The target is a tail fiber assembly protein from Enterobacterales.

Target sequence: MIHLKNFTEYTPVSKENAELNTEFSALFLRSQDGVDWYDAQTRFEPGTMKIVYDNSNVIVGYSTDVSTLVPYGCSVVEMSLSMIPETLTDDNTWQFIDGEIIPRLYSQEEQIAKAECEKLSRLSHATSAIAPLQDAVDLDMATENETVLLLEWKKYRVLLNRVDTSKPEWPTPPGTSKPLEIVWPEVPDNVA

Starting binder sequence: SRLYRELGATDAQIEKIHRVVEYAKEKDDPEVVLMYALSRDFPIKGQKLLAELVKELVREIRQ

Predicted structure:
């Protein structure tokens, strides 16, 4: 099984490839061991999976057709199809570690940052929903429904600001693939 | 032309593709030449579509 590590851009030395590089800004990638990417493609078997992973072992691409992959700054490993999880996705949620494909492990710091980002997104949404309703109330132009909806959104925003995304005693251990479990307040549904 | 639209190719990129095709006609392996020349222009998300386009262009080169 082929495993080529740390492809980086290089300037080719042959006359033909150097002309292609300078004339068309062609991209030439070479593994740590000095193997050009397009030369390397002939080494792979057609019936295998090719996994591209970055320096953090995050899978950034995969295909059975090696010609669709460009491993810029990445490594490429050939794997039997039987070793590929059926649930594998190309959304940076998987890692290649110790010859296996596993769900990505997130540090506690990364999980806290993800939760904080979600909180900020929900706060922004609530603020955007409140602004026109508040204007209508301030101008004495609000309908009864708009007044009720304003109250519901303000309650939501109050509860949302109270959500603590940073507690270090959360039961999720460092290096877990699951986000921290946050109980978000229910979004108002009166505007469907 | 459909693939150019799906790739989001600019007029400048399409012109480059035509220049590379003319260059590649004289080469032993035009598919590899086209992939080398065009991979920088299309991000990782577009590489599958680029590979499809290149295969079509090689077919036209070889008739």
């Amino acid at each position: 099984m082929i495993h080529l590590k740390n492809f980086t851009e290089y300037t080719p030395v042959s006359k033909e490839n150097a002309e292609l590089n300078t004339e068309f800004s062609a991209l030439f990638l070479r593994s740590q061991d000095g193997v050009d990417w397009y030369d390397a493609q002939t080494r792979f078997e057609p019936g295998t999976m090719k996994i591209v992973y970055d320096n953090s072992n995050v899978i950034v691409g995969y295909s059975t057709d090696v010609s669709t992959l460009v491993p810029y700054g990445c490594s490429v490993v050939e794997m039997s199809l039987s070793m590929i999880p059926e649930t594998l996705t190309d959304d940076n949620t998987w890692q290649f570690i110790d010859g296996e494909i596993i769900p990505r492990l997130y540090s506690q710091e990364e999980q806290i940052a993800k939760a904080e980002c979600e909180k900020l997104s929900r706060l922004s949404h609530a603020t955007s929903a409140i602004a026109p309703l508040q204007d209508a109330v301030d101008l004495d132009m609000a309908t009864e429904n708009e007044t009720v909806l304003l109250l519901e959104w303000k309650k939501y925003r109050v509860l949302l600001n109270r959500v603590d995304t940073s507690k270090p005693e959360w039961p999720t251990p460092p290096g877990t693939s699951k986000p921290l479990e946050i109980v978000w307040p229910e979004v108002p549904d009166n505007v469907a | 032309s459909r693939l150019y639209r799906e790739l989001g190719a600019t007029d400048a990129q399409i012109e480059k593709i035509h220049r590379v095709v003319e260059y590649a006609k004289e080469k032993d392996d035009p598919e590899v030449v086209l992939m080398y020349a065009l991979s920088r222009d299309f991000p990782i998300k577009g590489q599958k579509l680029l590979a499809e386009l290149v295969k079509e262009l090689v077919r036209e080169i070889r008739q």

All structures and outcomes below are computed predictions, and none has been checked by experiment.

## Design 1: I44R

The binder's loop residue I44 only grazed target V70. Swapping it for arginine gave higher predicted affinity, and this design became the incumbent. R44 lay against target V60 and hydrogen-bonded to the V70 backbone. Its length and polar tip probably reached partners that isoleucine could not.

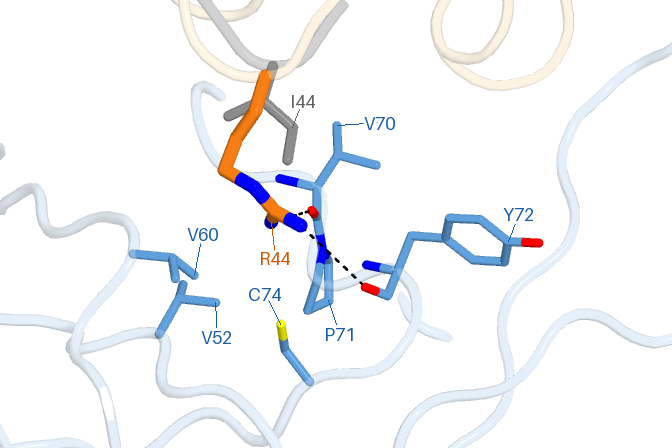
I44R near target V60, V70 and Y72, with the old side chain gray, the new one orange and target residues blue. In every panel, a dashed line is a polar contact in that particular model; the description keeps to bonds found in a majority of the models.

## Design 2: Y36R/A51S

In binder helix 3, Y36 sat against target L20, F28 and Y38, hydrogen-bonded to target D36 and shared a backbone hydrogen bond with target L27. A51, in helix 4, touched target T68. The pair ranked better, and both swaps were kept.

R36 preserved the hydrophobic contacts and backbone bond while forming a salt bridge with target D36. S51 still touched T68, and binder K55 gained a hydrogen bond to target S67. The new charge pair is a plausible cause, but either swap could have contributed.

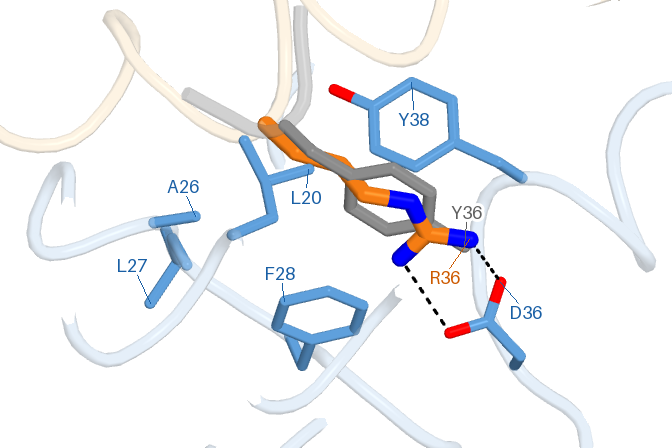
Y36R among target L20, L27, F28, D36 and Y38.

## Design 3: Q47D

Binder Q47, in helix 4, rested against target V70. With aspartate there, predicted affinity was essentially unchanged, so the incumbent stayed. D47 kept the contact and added a hydrogen bond to the V70 backbone. The cost of stripping water from aspartate may have offset that bond.

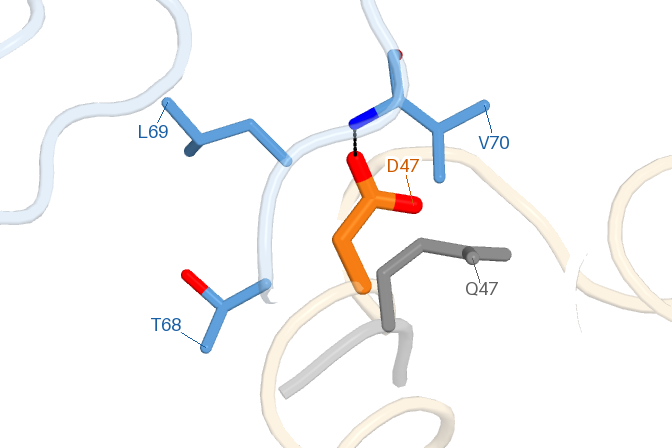
Q47D beside target T68, L69 and V70.

## Design 4: V33L/A37R/Q47L

In binder helix 3, V33 contacted target L20, while A37 just brushed target L20, F24, S25 and A26. Q47 lay against target V70. This combination ranked far worse and was dropped.

The binder could not be placed reliably on the target, leaving no new contacts to interpret. Arginine may have been too bulky for the space around position 37, although the other swaps cannot be excluded.

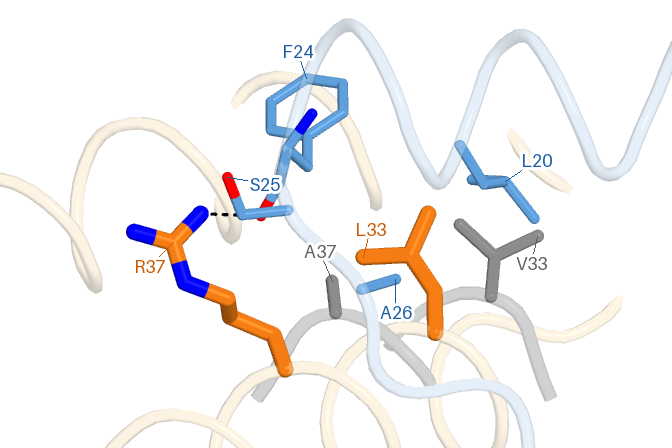
A37R and V33L with target L20, F24, S25 and A26.

## Design 5: A9V/H18K/Q47D

Neither A9, in a binder loop, nor H18, in helix 2, had a lasting target contact, while Q47 touched target V70. The design ranked about level with the incumbent and was not kept.

V9 and K18 also made no stable contact, and D47 again bonded to the V70 backbone. Binder Y23 lost target E19 and R44 lost target V60, while S39 and R40 picked up contacts with target L27 and S25, respectively. These shifts may have been minor or may have cancelled out.

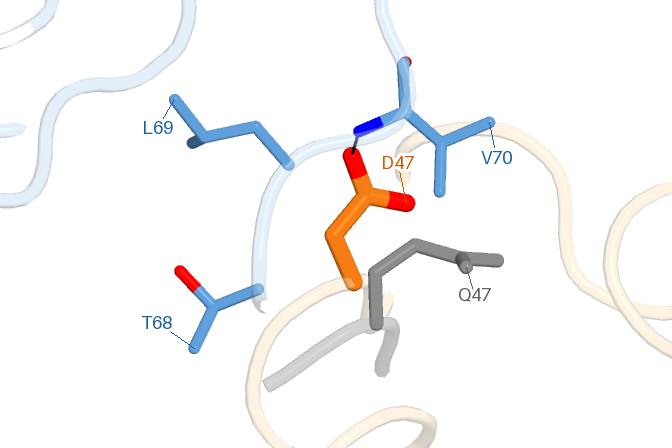
Q47D with target T68, L69 and V70.

## Design 6: Y23M/K55S

Y23, in binder helix 2, hydrogen-bonded to target E19 and lay across E19, L20 and F24. K55, in helix 4, had a salt bridge to target D65 and a hydrogen bond to S67. The swaps were expected to reduce affinity and were discarded.

M23 retained only target F24, and S55 had no persistent partner. Losing the aromatic ring, the lysine's charge and reach, or both probably explains the decline.

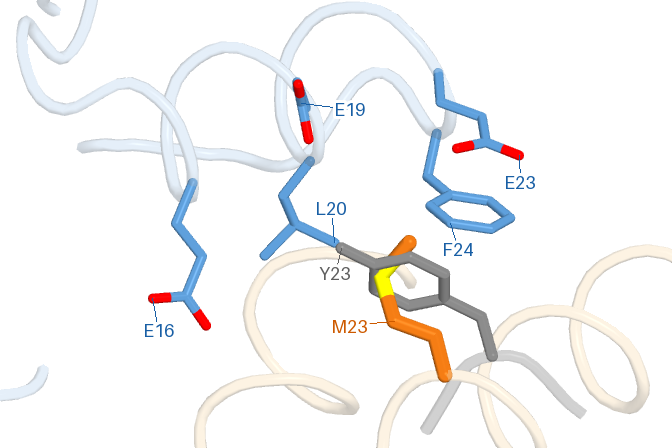
Y23M near target E19, L20 and F24.

## Design 7: G46Q/Q47D/E52R

The binder's loop residue G46 and helix 4 residue E52 had no stable target partners, and Q47 contacted target V70. This design outperformed the incumbent in silico, so all three swaps were carried forward.

D47 bonded to the V70 backbone as before, while Q46 and R52 made no lasting contact. Since Q47D alone had been neutral, the contacts do not explain the gain. Replacing glycine might have stiffened the loop, or reversing the charge at 52 might have improved longer-range electrostatics.

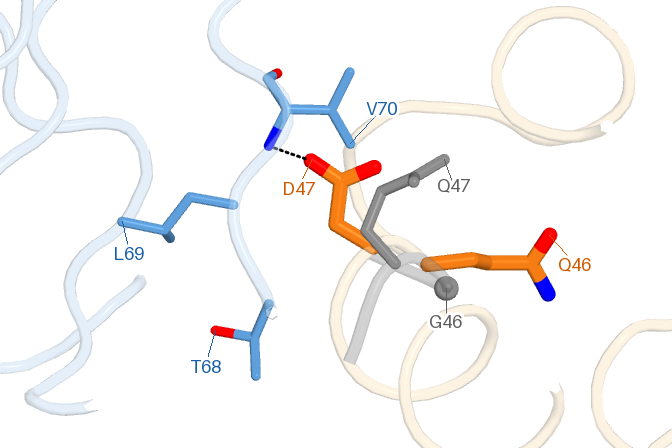
Q47D and G46Q with target T68, L69 and V70.

## Design 8: R19G/M35Y/R36L

Binder R19, in helix 2, leaned on target F24, and M35, in helix 3, on target Y38. R36 combined hydrophobic contacts with its salt bridge to target D36. Predicted affinity was far lower, and the incumbent stood.

L36 kept the hydrophobic contacts but lost the bridge, and G19 scarcely reached F24. Y35 added target S67, while binder D47 and K48 lost their bonds to the target backbone. The missing charge pair and a helix-loosening glycine are both plausible causes.

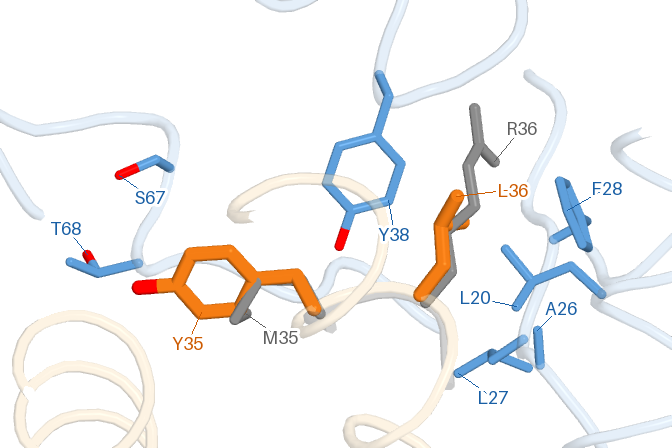
R36L and M35Y with target L20, F28, Y38 and S67.

## Design 9: R36V

Here the only swap replaced binder R36, which touched target L20, F28 and Y38 and paired with D36. Valine ranked worse and was not adopted.

V36 kept target F28, Y38 and the L27 backbone bond, but traded L20 for A26 and had no salt bridge. This isolates position 36 and suggests that a short hydrophobic side chain cannot replace arginine's reach and charge. Valine's poor fit in helices may have added to the cost.

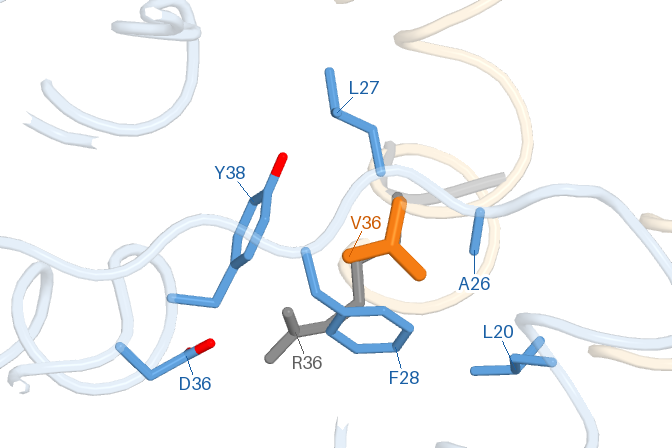
R36V among target L20, A26, F28, D36 and Y38.

## Design 10: Y23R/R36V/K55R

In the incumbent, Y23 contacted target E19, L20 and F24, R36 paired with target D36, and K55 engaged target D65 and S67. The triple swap underperformed by a wide margin in silico and was set aside.

R23 formed salt bridges with target E19 and E23, R55 kept the lysine's partners, and V36 again lacked the D36 bridge. Binder K48 also lost its bond to the target Y62 backbone. The drop exceeded that of R36V alone, so one or both new arginines probably added a penalty despite their salt bridges.

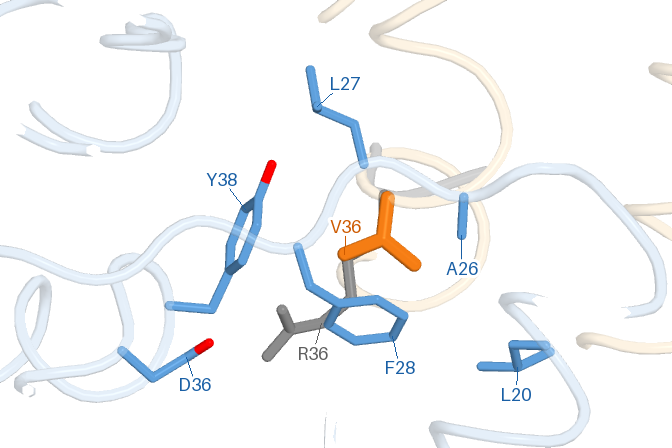
R36V with target A26, L27, F28, D36 and Y38.

## Design 11: M35L/R36S/R40G

All three swaps fell in binder helix 3. M35 touched target Y38, and R36 bridged to target D36. R40 paired with target E9, hydrogen-bonded to the S25 and A26 backbone and lay against S25 and L27. The combination was expected to reduce affinity sharply and was dropped.

L35 made only glancing contacts, S36 lost target L20 and D36, and G40 hardly reached target L27. New contacts from binder R44, K48 and S51 evidently did not compensate. The helix had probably lost too much of its grip, and glycine may also have destabilized it.

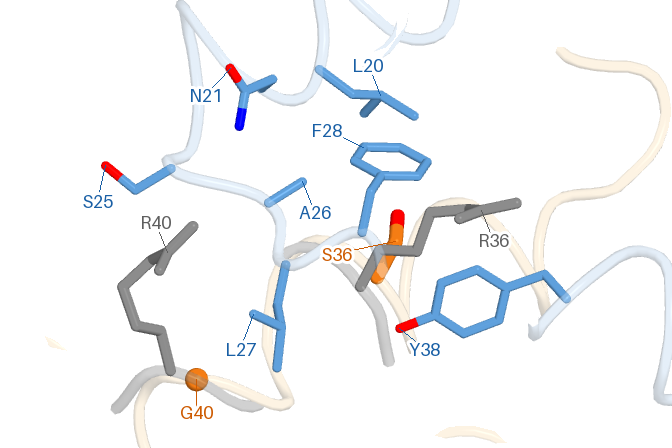
R36S and R40G with target L20, S25, A26, L27 and Y38.

## Design 12: R36Y/S39A

Binder R36, the partner of target D36, went back to tyrosine, while S39, touching target L27 and V70 from helix 3, became alanine. The design ranked far worse, leaving the incumbent in place.

Y36 offered D36 a hydrogen bond instead of a salt bridge, and binder K27 lost its bridge to target E16. A39 kept the serine's contacts. Weaker charge pairing is a likely contributor, though the contacts do not fully explain so large a fall.

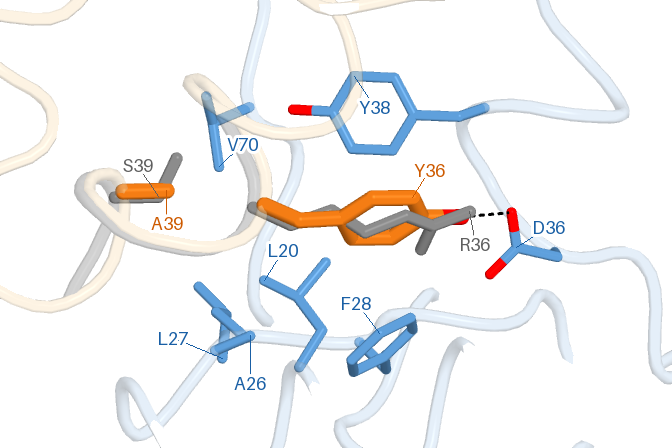
R36Y and S39A near target L27, D36, Y38 and V70.

## Design 13: Y23F/R40Y/R44Y

Binder Y23 hydrogen-bonded to target E19, and R40 engaged target E9 and the S25 and A26 backbone. R44 touched target V60 and by now bonded to the Y72 backbone. Predicted affinity was lower, and none of the swaps was kept.

F23 preserved the ring contacts without the hydrogen bond. Y40 hydrogen-bonded to E9 but lost the salt bridge and backbone bonds, and Y44 only skimmed target V60 and V70. The rings seemed unable to replace the lost polar interactions, though no single swap can be blamed.

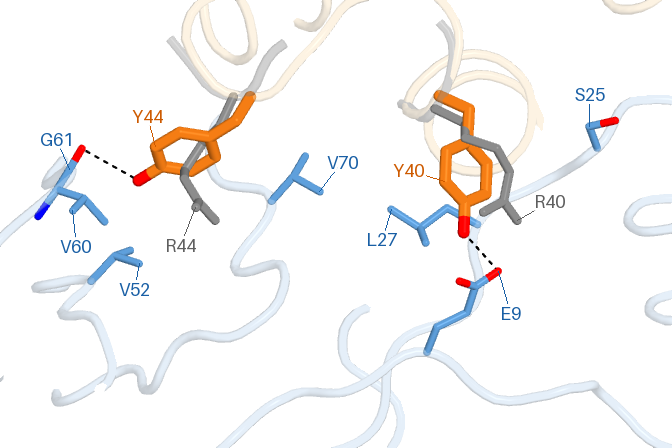
R40Y and R44Y with target E9, S25, L27, V60 and V70.

## Design 14: R36Y/S51A

These swaps undid design 2, replacing R36, which paired with target D36, and S51, which touched target T68. The reversal underperformed in silico, so R36 and S51 stayed.

Y36 again hydrogen-bonded to D36, and A51 still touched T68. Together with R36V, this supports a preference for the salt bridge, although a contribution from serine remains possible.

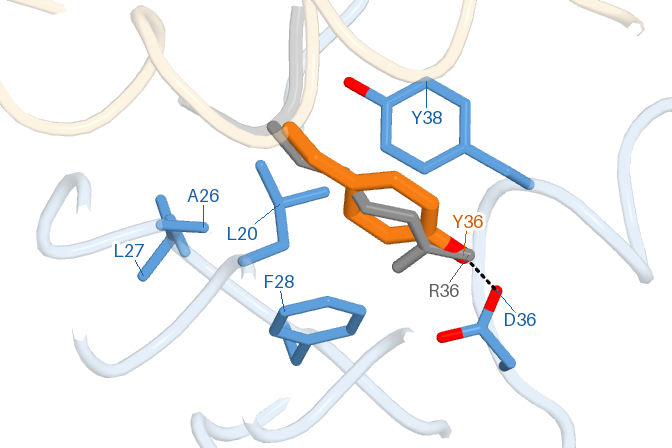
R36Y among target L20, F28, D36 and Y38.

## Design 15: K27R

The binder's loop residue K27 formed a salt bridge with target E16. Arginine ranked about the same, and the incumbent was retained. R27 kept the bridge and also rested against E16, while binder Y23 eased away from target E19. Either positive side chain appeared adequate here.

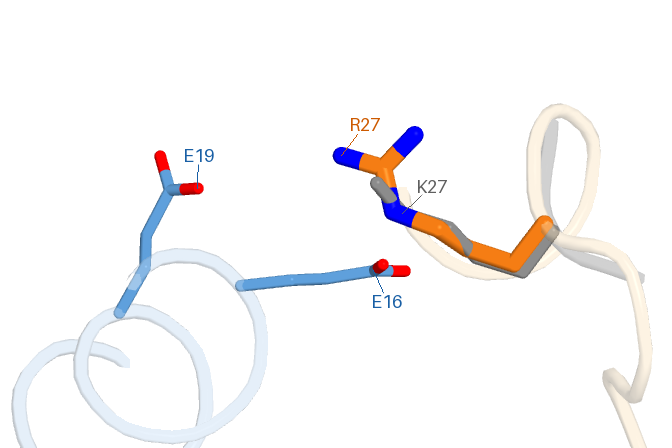
K27R beside target E16 and E19.

## Design 16: R19K/V32T/R36F

Binder R19 touched target F24, V32 in helix 3 touched target Y38, and R36 paired with target D36. Predicted affinity fell steeply, and the design was discarded.

F36 kept the hydrophobic contacts and backbone bond but offered D36 no partner. K19 only brushed F24, and T32 still met Y38, now with a more polar side chain. The lost bridge fits the other results at 36, but the accompanying swaps may have deepened the drop.

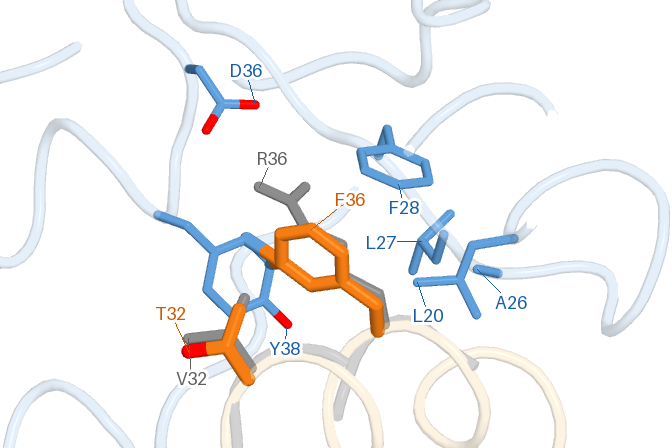
R36F and V32T with target L20, F28, D36 and Y38.

## Design 17: S39T

Binder S39 lay against target L27 and V70. Threonine left predicted affinity about where it was and was not adopted. T39 kept both contacts, suggesting room for an extra methyl group. Binder D47 lost its bond to the V70 backbone and K55 its bridge to target D65, without an evident net cost.

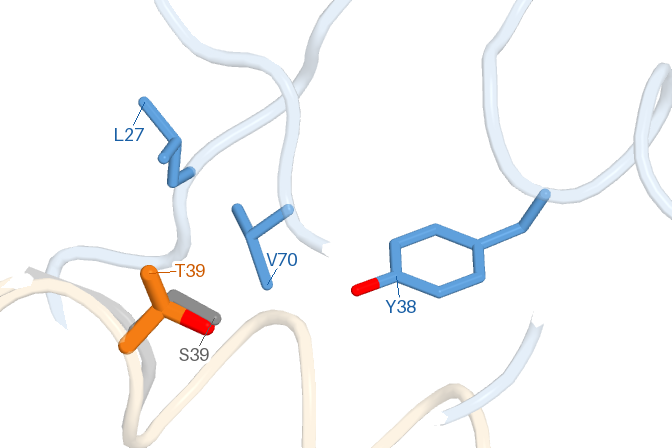
S39T near target L27, Y38 and V70.

## The final design

Design 7 was the best overall, carrying Y36R/I44R/G46Q/Q47D/A51S/E52R relative to the start. It ranked far better than the starting binder, and its interface was predicted with confidence.

Final binder sequence: SRLYRELGATDAQIEKIHRVVEYAKEKDDPEVVLMRALSRDFPRKQDKLLSRLVKELVREIRQ

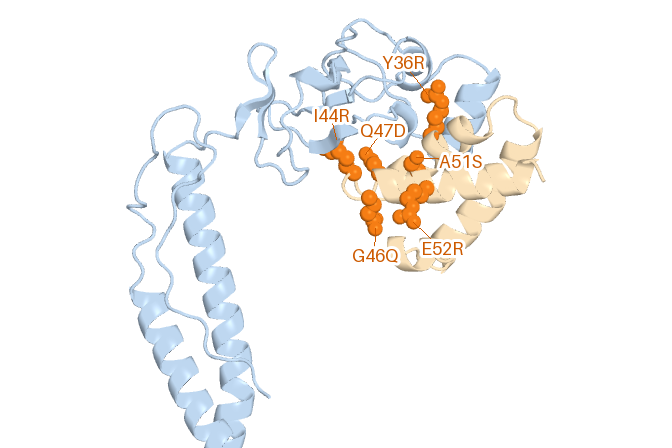
The final complex, with the target pale blue, the binder pale orange and side chains that differ from the start as orange spheres.

## What this target wants from a binder

The predictions favored long, positive side chains that lie against hydrophobic surface and end at an acid or backbone oxygen. Single swaps supported arginine at binder position 36, spanning target L20, F28 and Y38 to reach D36, and at 44, meeting target V60 and nearby backbone. R40 played a similar part at target E9, S25 and A26, though it was only changed alongside other residues.

Around these, the favored design covered target L20 and F24 with binder K16, R19, V20, Y23 and V33, and target Y38 with the nonpolar V32 and M35. Positive residues at 27 and 55 faced target E16 and D65. Lysine or arginine served at 27, serine or threonine at 39, and glutamine or aspartate at 47.

The predictions disfavored every design that replaced R36, even when its hydrophobic contacts survived. With less certainty, because the swaps came in groups, they also argued against replacing Y23, putting glycine at 19 or 40, using tyrosine at 40 or 44, shortening 55 and crowding position 37.